# Shaping a minibinder for a Runella PIN domain protein

The target is a PIN domain-containing protein from Runella, and the sequence used here may be just one domain of it. The binding site is mostly helical, with neighboring loops, and mixes hydrophobic and charged side chains.

Target sequence: MKKAFIDTNFLIKLLNIQDPAHKNAVAYFKYFVENQIIIIVSSIAVGEYCVQGEITHLPLKNLQTLNYNILHAIKAGKCGFIAFNARKNKEITVERIVITNDVKLFAQAEIEKVTFYVTGDTKSKSIFDLLRKEAGLSYQFIDINKPLQESFGVLF

Starting binder, 85 residues: MSLDELYDEIVRRLDSIEDSSDEEYEELIDLAKEYADKLAGSGEDPEHAARLVDILEGYEKSGSISSAMAHLIFFVGKMKRHRRQ

Modelled complex:
């Protein structure tokens, strides 16, 4: 069973018709639904969305929501150690807060054995690539700024 | 339009939803309202009729057209699987 893990960035783009990536977000979302790929969202991402977004806009009934647990936190700590050291050594240049937020989600996605990690956040890619190399993340990173066909090879 | 014709038109519009204008989104909502009303009135599929009514009531409260479209994508996905049985 394939699983697509979405983040706050994806949710914002899906639910804001004015976002430049909205059309792509809808296309990816429709693809996952039509192909019976389980769409997963972390309680962390829901919380981040709710800072400015309305919870009633989220189709939570149709999404698989995951609580952030102790196993996720332990893995996130290991990933954080790798990422903060890489930042200290100037191997990556992202802000500390981006690392803190992203390692939690990348770790949760790995523990939950997702197939795809789906986002439009370009800053997340450098951290993902580092952790794939150094922590062995096993899932595929999907950048929704690219058309659906580039990611999945599907003709419309 | 018949129930089947309404369903087919809704599916057709959702197949290209990512290219739709704001006006086309509103037209799709109107089609969904007509389908919900006729489906409920028919008695043929009360579970799906109720779900569609819930989606439309959620839209009236939230005012978010993009949220409504996300819910409709899920609804039609489920309907397609149901109809294949």

All structures and binding effects here are computed, and only experiments could confirm them.

At the start, the binder's fourth helix lies along target L15, F29, K30, V33, H57, P59 and N62. Its first helix meets target K30, which forms a salt bridge with binder E18 and hydrogen bonds with the backbone of binder L14 and D15. Substitutions always refer to the binder, and each mutant is built on, and compared with, the best design so far.

## 1. I17V+F74V

Would you expect I17V+F74V to help this binder engage the target?

Yes, it is predicted to help. In the fourth helix, F74 spans target F29, V33, P59, N62 and L63, whereas the smaller valine keeps only F29 and N62. Binder A70 eases away from target F29, while binder H71 gains contact with target H57 and L58, including a hydrogen bond to the L58 backbone. In the first helix, position 17 only grazes target V26 and K30 with either residue.

Removing the ring may let the fourth helix settle differently, but neither substitution is tested alone. Both are carried forward.

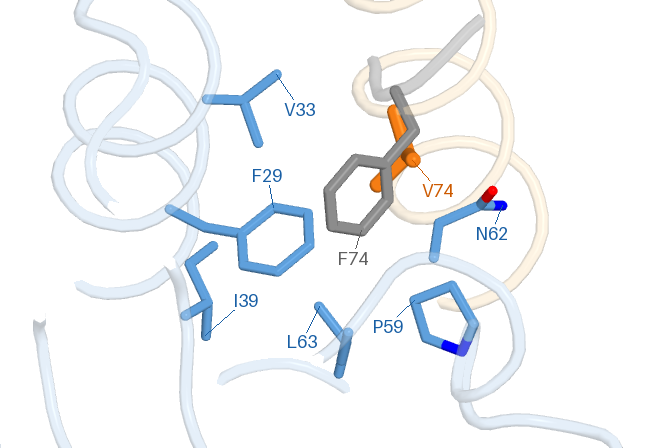
F74V beside target F29, V33, P59, N62 and L63, with the old side chain in gray, the new one in orange and target residues in blue. Dashes in these pictures mark polar contacts in a single prediction; the text goes by what most predictions agree on, which may be fewer bonds.

## 2. S66A+S67A

In brief, what is the expected effect of S66A+S67A on binding?

It is expected to enhance binding. These fourth-helix serines hydrogen bond to the target backbone, S66 at L15 and S67 at H57. The alanines give up those bonds but still rest against the same residues. Binder H71 also loses its hold on target L58.

Alanine favors a helix more than serine does and has no hydroxyl to strip of water, which may outweigh the lost bonds. This mutant becomes the best design so far.

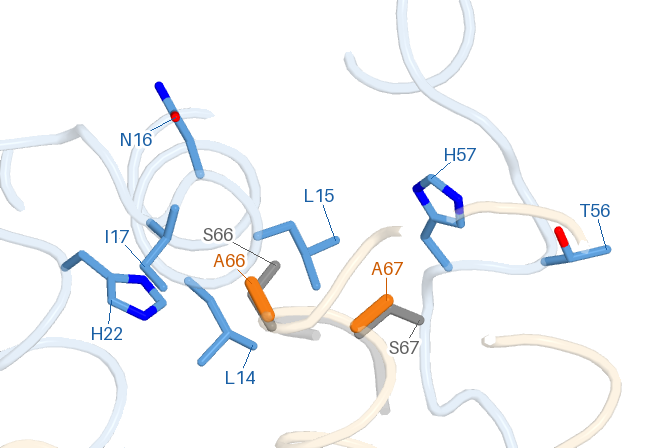
S66A+S67A with target L15, H57 and their neighbors.

## 3. R51Q+I73L

Is the R51Q+I73L mutant predicted to be the better binder?

No, it is predicted to be worse. R51Q removes a third-helix positive charge near target K61, which ought to ease repulsion, and the glutamine finds no lasting partner. In the fourth helix, I73 fits against target F29, K30 and V33, but leucine misses V33.

Leucine is the same size but branches farther from the backbone, so a poorer fit is plausible. R51Q could also contribute, and neither is kept.

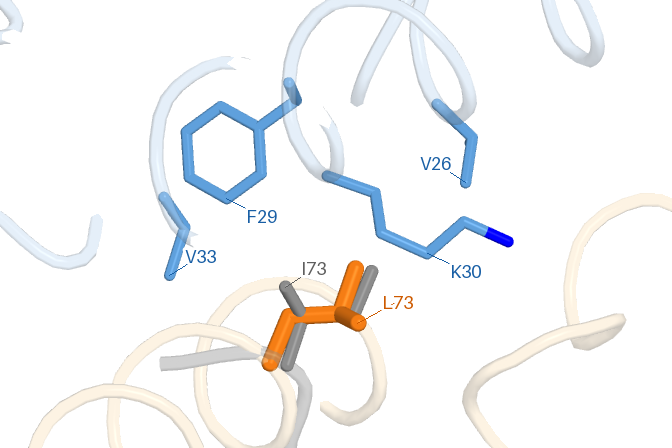
I73L facing target V26, F29, K30 and V33.

## 4. V17A+K78T

Should V17A+K78T help the binder engage the target?

No, it is expected to hinder engagement. Position 17 brushes target V26 and K30 both before and after. In the fourth helix, K78 skims target K61, and threonine skims N62 instead.

Such faint contacts do not explain the decline. Alanine may support the binder's own core less well, or threonine may weaken the helix. The pair is dropped.

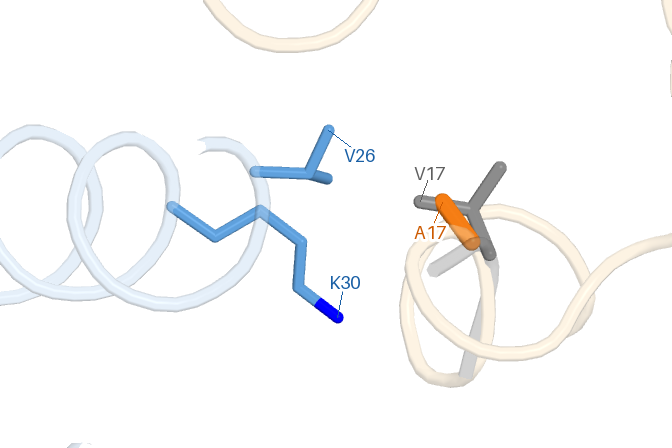
V17A near target V26 and K30.

## 5. A70V+I73D

What is A70V+I73D expected to do to binding?

It is expected to diminish binding greatly. Beforehand, A70 lightly touches target L14, L15, F29 and P59, and I73 nestles against F29, K30 and V33. The mutant cannot be placed reliably on the target, so its contacts are unknown.

Aspartate would put a charge against a largely hydrophobic patch, at a high cost in lost hydration. That makes I73D the likelier cause, although this pair cannot clear A70V. Neither is retained.

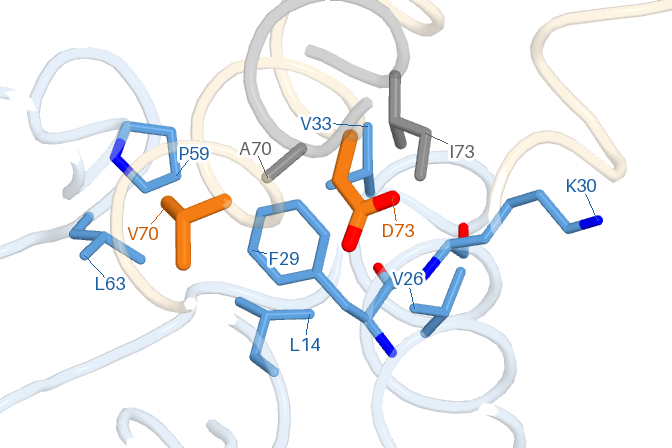
A70V+I73D laid onto the earlier design's pose, among target L14, F29, K30, V33 and P59.

## 6. I65L+R81S

Does the prediction make I65L+R81S the better binder?

No, the two are predicted to be comparable. At the start of the fourth helix, either residue at position 65 just reaches target I17. Near its far end, R81 leans on target Q36, which serine hardly reaches. Elsewhere, binder D22 meets target I17 and binder Y25 hydrogen bonds to target H22, while binder E18 leaves target K23 and binder R51 moves away from target K61.

The Q36 contact seems dispensable, unless those shifts offset its loss. The best design so far stands.

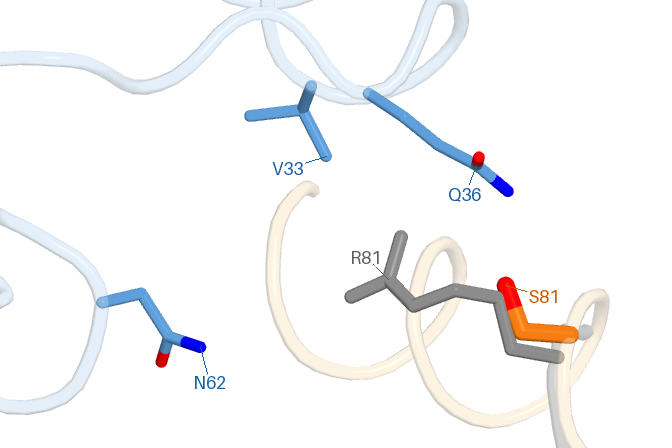
R81S with target V33, Q36 and N62.

## 7. A67L+K78E

Would you expect A67L+K78E to improve engagement?

No, predicted engagement is about the same. Leucine at 67 keeps alanine's contact with target H57 and extends to L15. Glutamate at 78 lies against target K61, which the lysine only skimmed.

Both look chemically reasonable, since one adds hydrophobic contact and the other brings opposite charges together. Yet added contact brings no net gain, and the pair is not adopted.

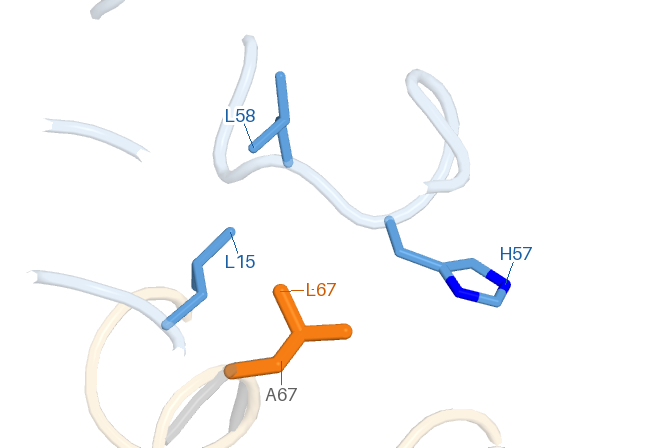
A67L beside target L15, H57 and L58.

## 8. A66R+K78T

How should A66R+K78T affect binding?

It is expected to weaken binding greatly. A66 rests on target L15, and arginine stretches beyond it to I17 and H22. Binder Y25 loses its own contact with target I17, and T78 has no consistent partner.

The long, charged arginine may crowd Y25 out. K78T also appears in mutant 4, so it may share the blame, though the larger decline here casts suspicion on A66R. Both are discarded.

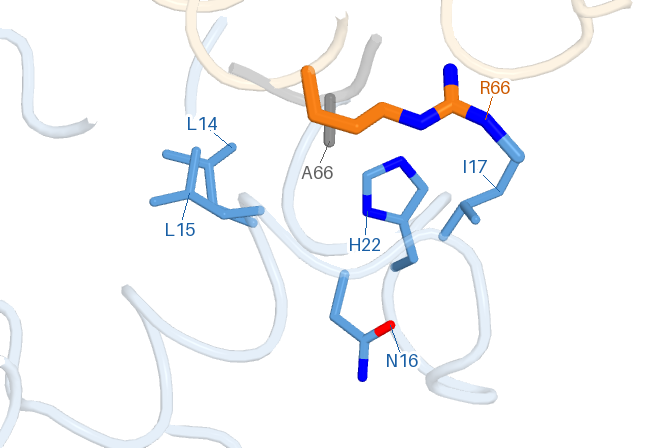
A66R with target L15, I17 and H22.

## 9. V17Y+A70F

Is V17Y+A70F predicted to be the stronger binder?

No, it is predicted to be weaker. Tyrosine at 17 reaches target V26 and H22, hydrogen bonding to the latter. Phenylalanine at 70 presses against target L14, L15, F29 and P59, all of which alanine only brushed. The backbone of binder S20 gains a hydrogen bond to target K23, while binder E18 slips off target V26.

The richer contacts do not account for the result. One or both rings may be too bulky for the helices to sit comfortably. Neither goes forward.

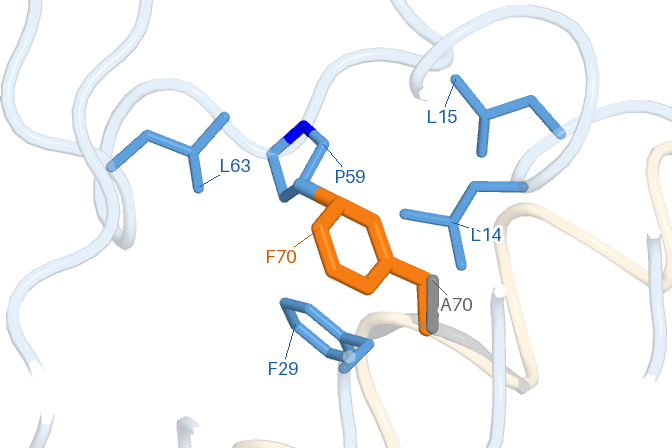
A70F among target L14, L15, F29 and P59.

## 10. D22E+H71Q

Would you expect D22E+H71Q to help the binder engage?

Yes, it should help, according to the prediction. In the second helix, D22 has no regular partner, but the longer glutamate reaches target I17. Glutamine at 71 rests on target P59, as histidine did. Binder Y25 gains a hydrogen bond to target H22 and binder A70 closes on target F29, while binder E18 leaves target K23.

Glutamate's reach and stronger preference for helices may steady this edge of the interface, though the credit belongs to the pair. Both join the best design so far.

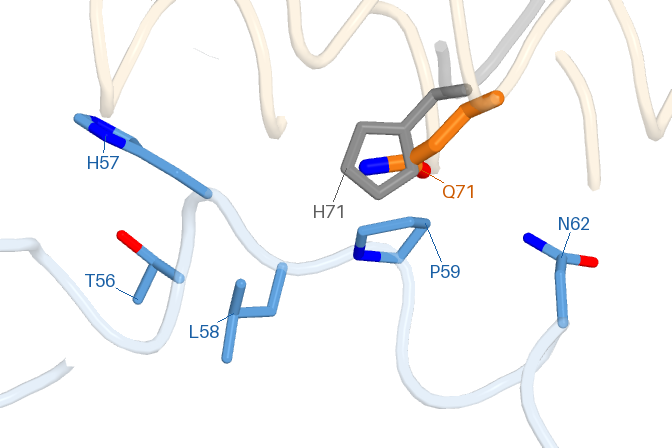
H71Q near target H57, L58, P59 and N62.

## 11. E18K+I73V

What effect on binding is expected from E18K+I73V?

A large loss of binding is expected. E18 lies against target V26 and A27 and forms a salt bridge with K30, whereas lysine merely grazes target K23 and Q149. The backbone hydrogen bonds from binder L14 and D15 to target K30 vanish, and binder A70 leaves target F29. New contacts, including a salt bridge from binder D15 to target K30, evidently do not compensate.

V73 still meets target F29, K30 and V33. Charge reversal beside K30 is therefore the more apparent problem, though the shorter valine may also cost something. The mutant is set aside.

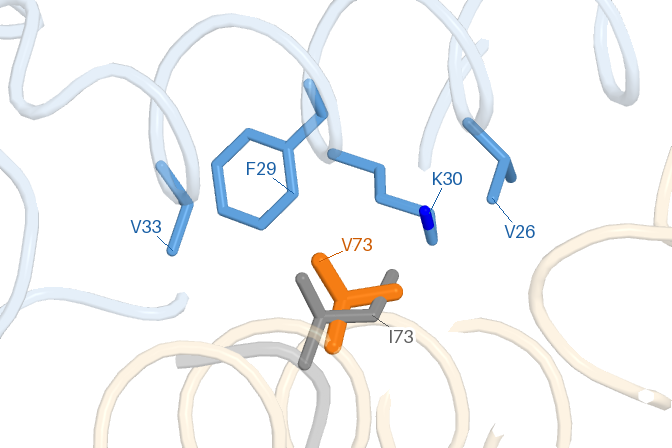
I73V facing target V26, F29, K30 and V33.

## 12. A70V+R84A

Is the A70V+R84A mutant predicted to bind better?

No, it is predicted to be comparable. Valine at 70 adds target L14 and P59 to alanine's contact with F29. Position 84, near the binder's end, stays clear of the target either way. Binder K80 forms a salt bridge with target E34.

A modest hydrophobic side chain apparently fits at 70, which points more firmly to I73D in mutant 5, although the surrounding design has since changed. The pair is not kept.

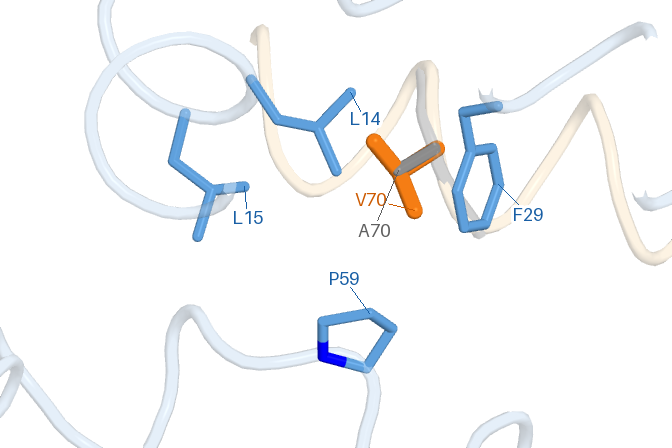
A70V among target L14, L15, F29 and P59.

## 13. E18A+Q71H

Should E18A+Q71H improve engagement with the target?

No, engagement seems unaffected in the prediction. Alanine at 18 keeps target A27 but loses V26 and the K30 salt bridge, and binder L14 loses its backbone hydrogen bond to K30. The restored H71 stays on target P59 and hydrogen bonds to the target backbone at H57. Binder K80 pairs with target E34.

Gains may balance losses, or the E18 salt bridge may matter little. Comparison with mutant 11 suggests that a neutral residue at 18 is easier to accommodate than a positive one. The best design so far is unchanged.

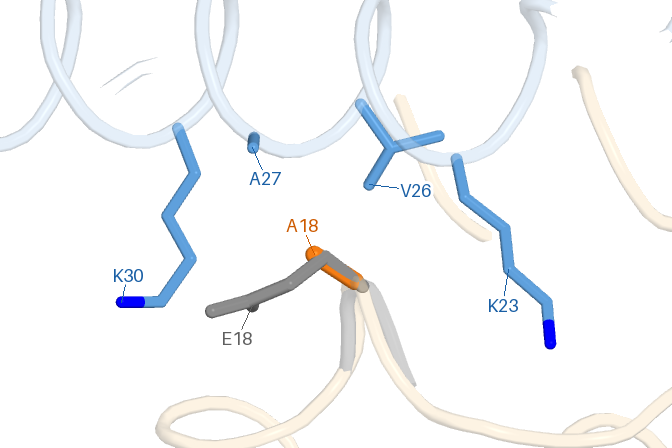
E18A beside target K23, V26, A27 and K30.

## 14. A66T+A67F

Briefly, what should A66T+A67F do to binding?

It is expected to diminish binding. Threonine at 66 keeps target L15, hydrogen bonds to its backbone and reaches H22. Phenylalanine at 67 spreads from target H57 onto L58 and P59. Binder Q71 loses target P59 as binder A70 gains it, and binder K80 pairs with target E34.

The ring may displace Q71, and threonine may bring back the drawbacks of serine. Since leucine is tolerated at 67 in mutant 7, size alone is an incomplete explanation. Neither substitution is kept.

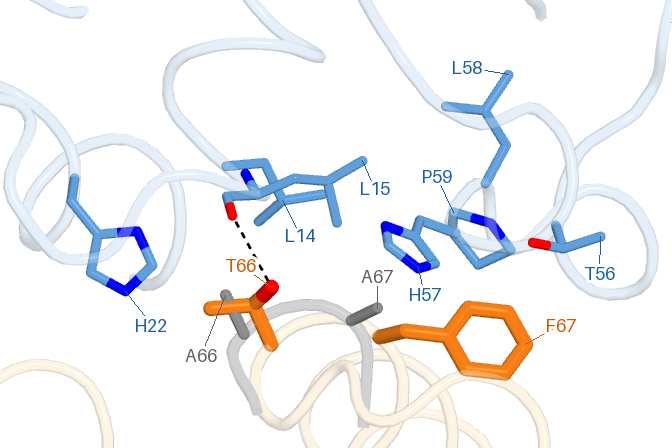
A66T+A67F with target L15, H22, H57, L58 and P59.

## 15. E26Q+E44Q

Is E26Q+E44Q predicted to give the better binder?

No, it is predicted to be comparable. Position 26 lies in the second helix and position 44 in a loop, and neither engages the target as glutamate or glutamine. Removing these charges away from the interface appears to matter little, and the pair is not adopted.

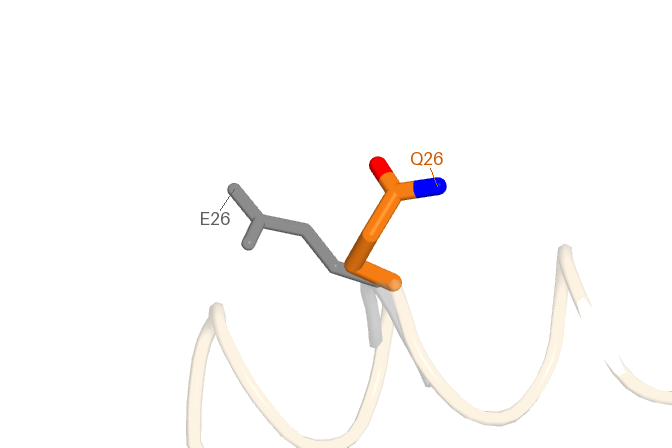
E26Q, with no target residue close enough to be drawn.

## What this target wants from a binder

The best design overall is mutant 10, which carries I17V, D22E, S66A, S67A, H71Q and F74V. It is predicted to bind far better than the starting design, with a confidently modelled interface.

Final sequence: MSLDELYDEIVRRLDSVEDSSEEEYEELIDLAKEYADKLAGSGEDPEHAARLVDILEGYEKSGSIAAAMAQLIVFVGKMKRHRRQ

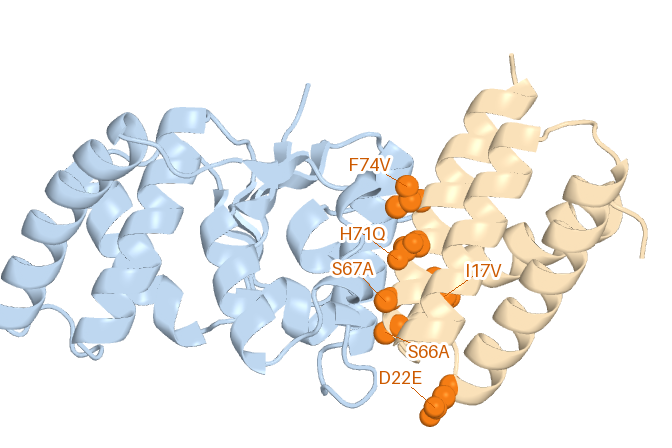
The whole final complex, with the target in pale blue, the binder in pale orange and side chains that differ from the start as orange spheres.

The predictions favor a fourth helix with compact, mostly hydrophobic side chains. That means alanines at 66 and 67 against target L15 and H57, alanine at 70 against F29, isoleucine at 73 against F29, K30 and V33, and valine at 74 against F29, V33 and N62. Leucine at 67 and valine at 70 appear tolerated, and either glutamine or histidine at 71 can rest on target P59.

Beside this helix, the favored design engages target K30 through binder E18 and the backbone of binder L14 and D15, though alanine at 18 appears acceptable. Binder E22 and Y25 cover target I17, with Y25 also hydrogen bonding to target H22.

Because the substitutions come in pairs, the warnings are inferences. The predictions argue most strongly against a negative charge at 73 and a positive charge at 18 or 66. They also disfavor the mutants with other replacements for I73, new aromatic rings at 17, 67 or 70, alanine at 17, or threonine at 66 or 78. On this surface, they favor a close fit from modest side chains over extra contacts from bulky ones.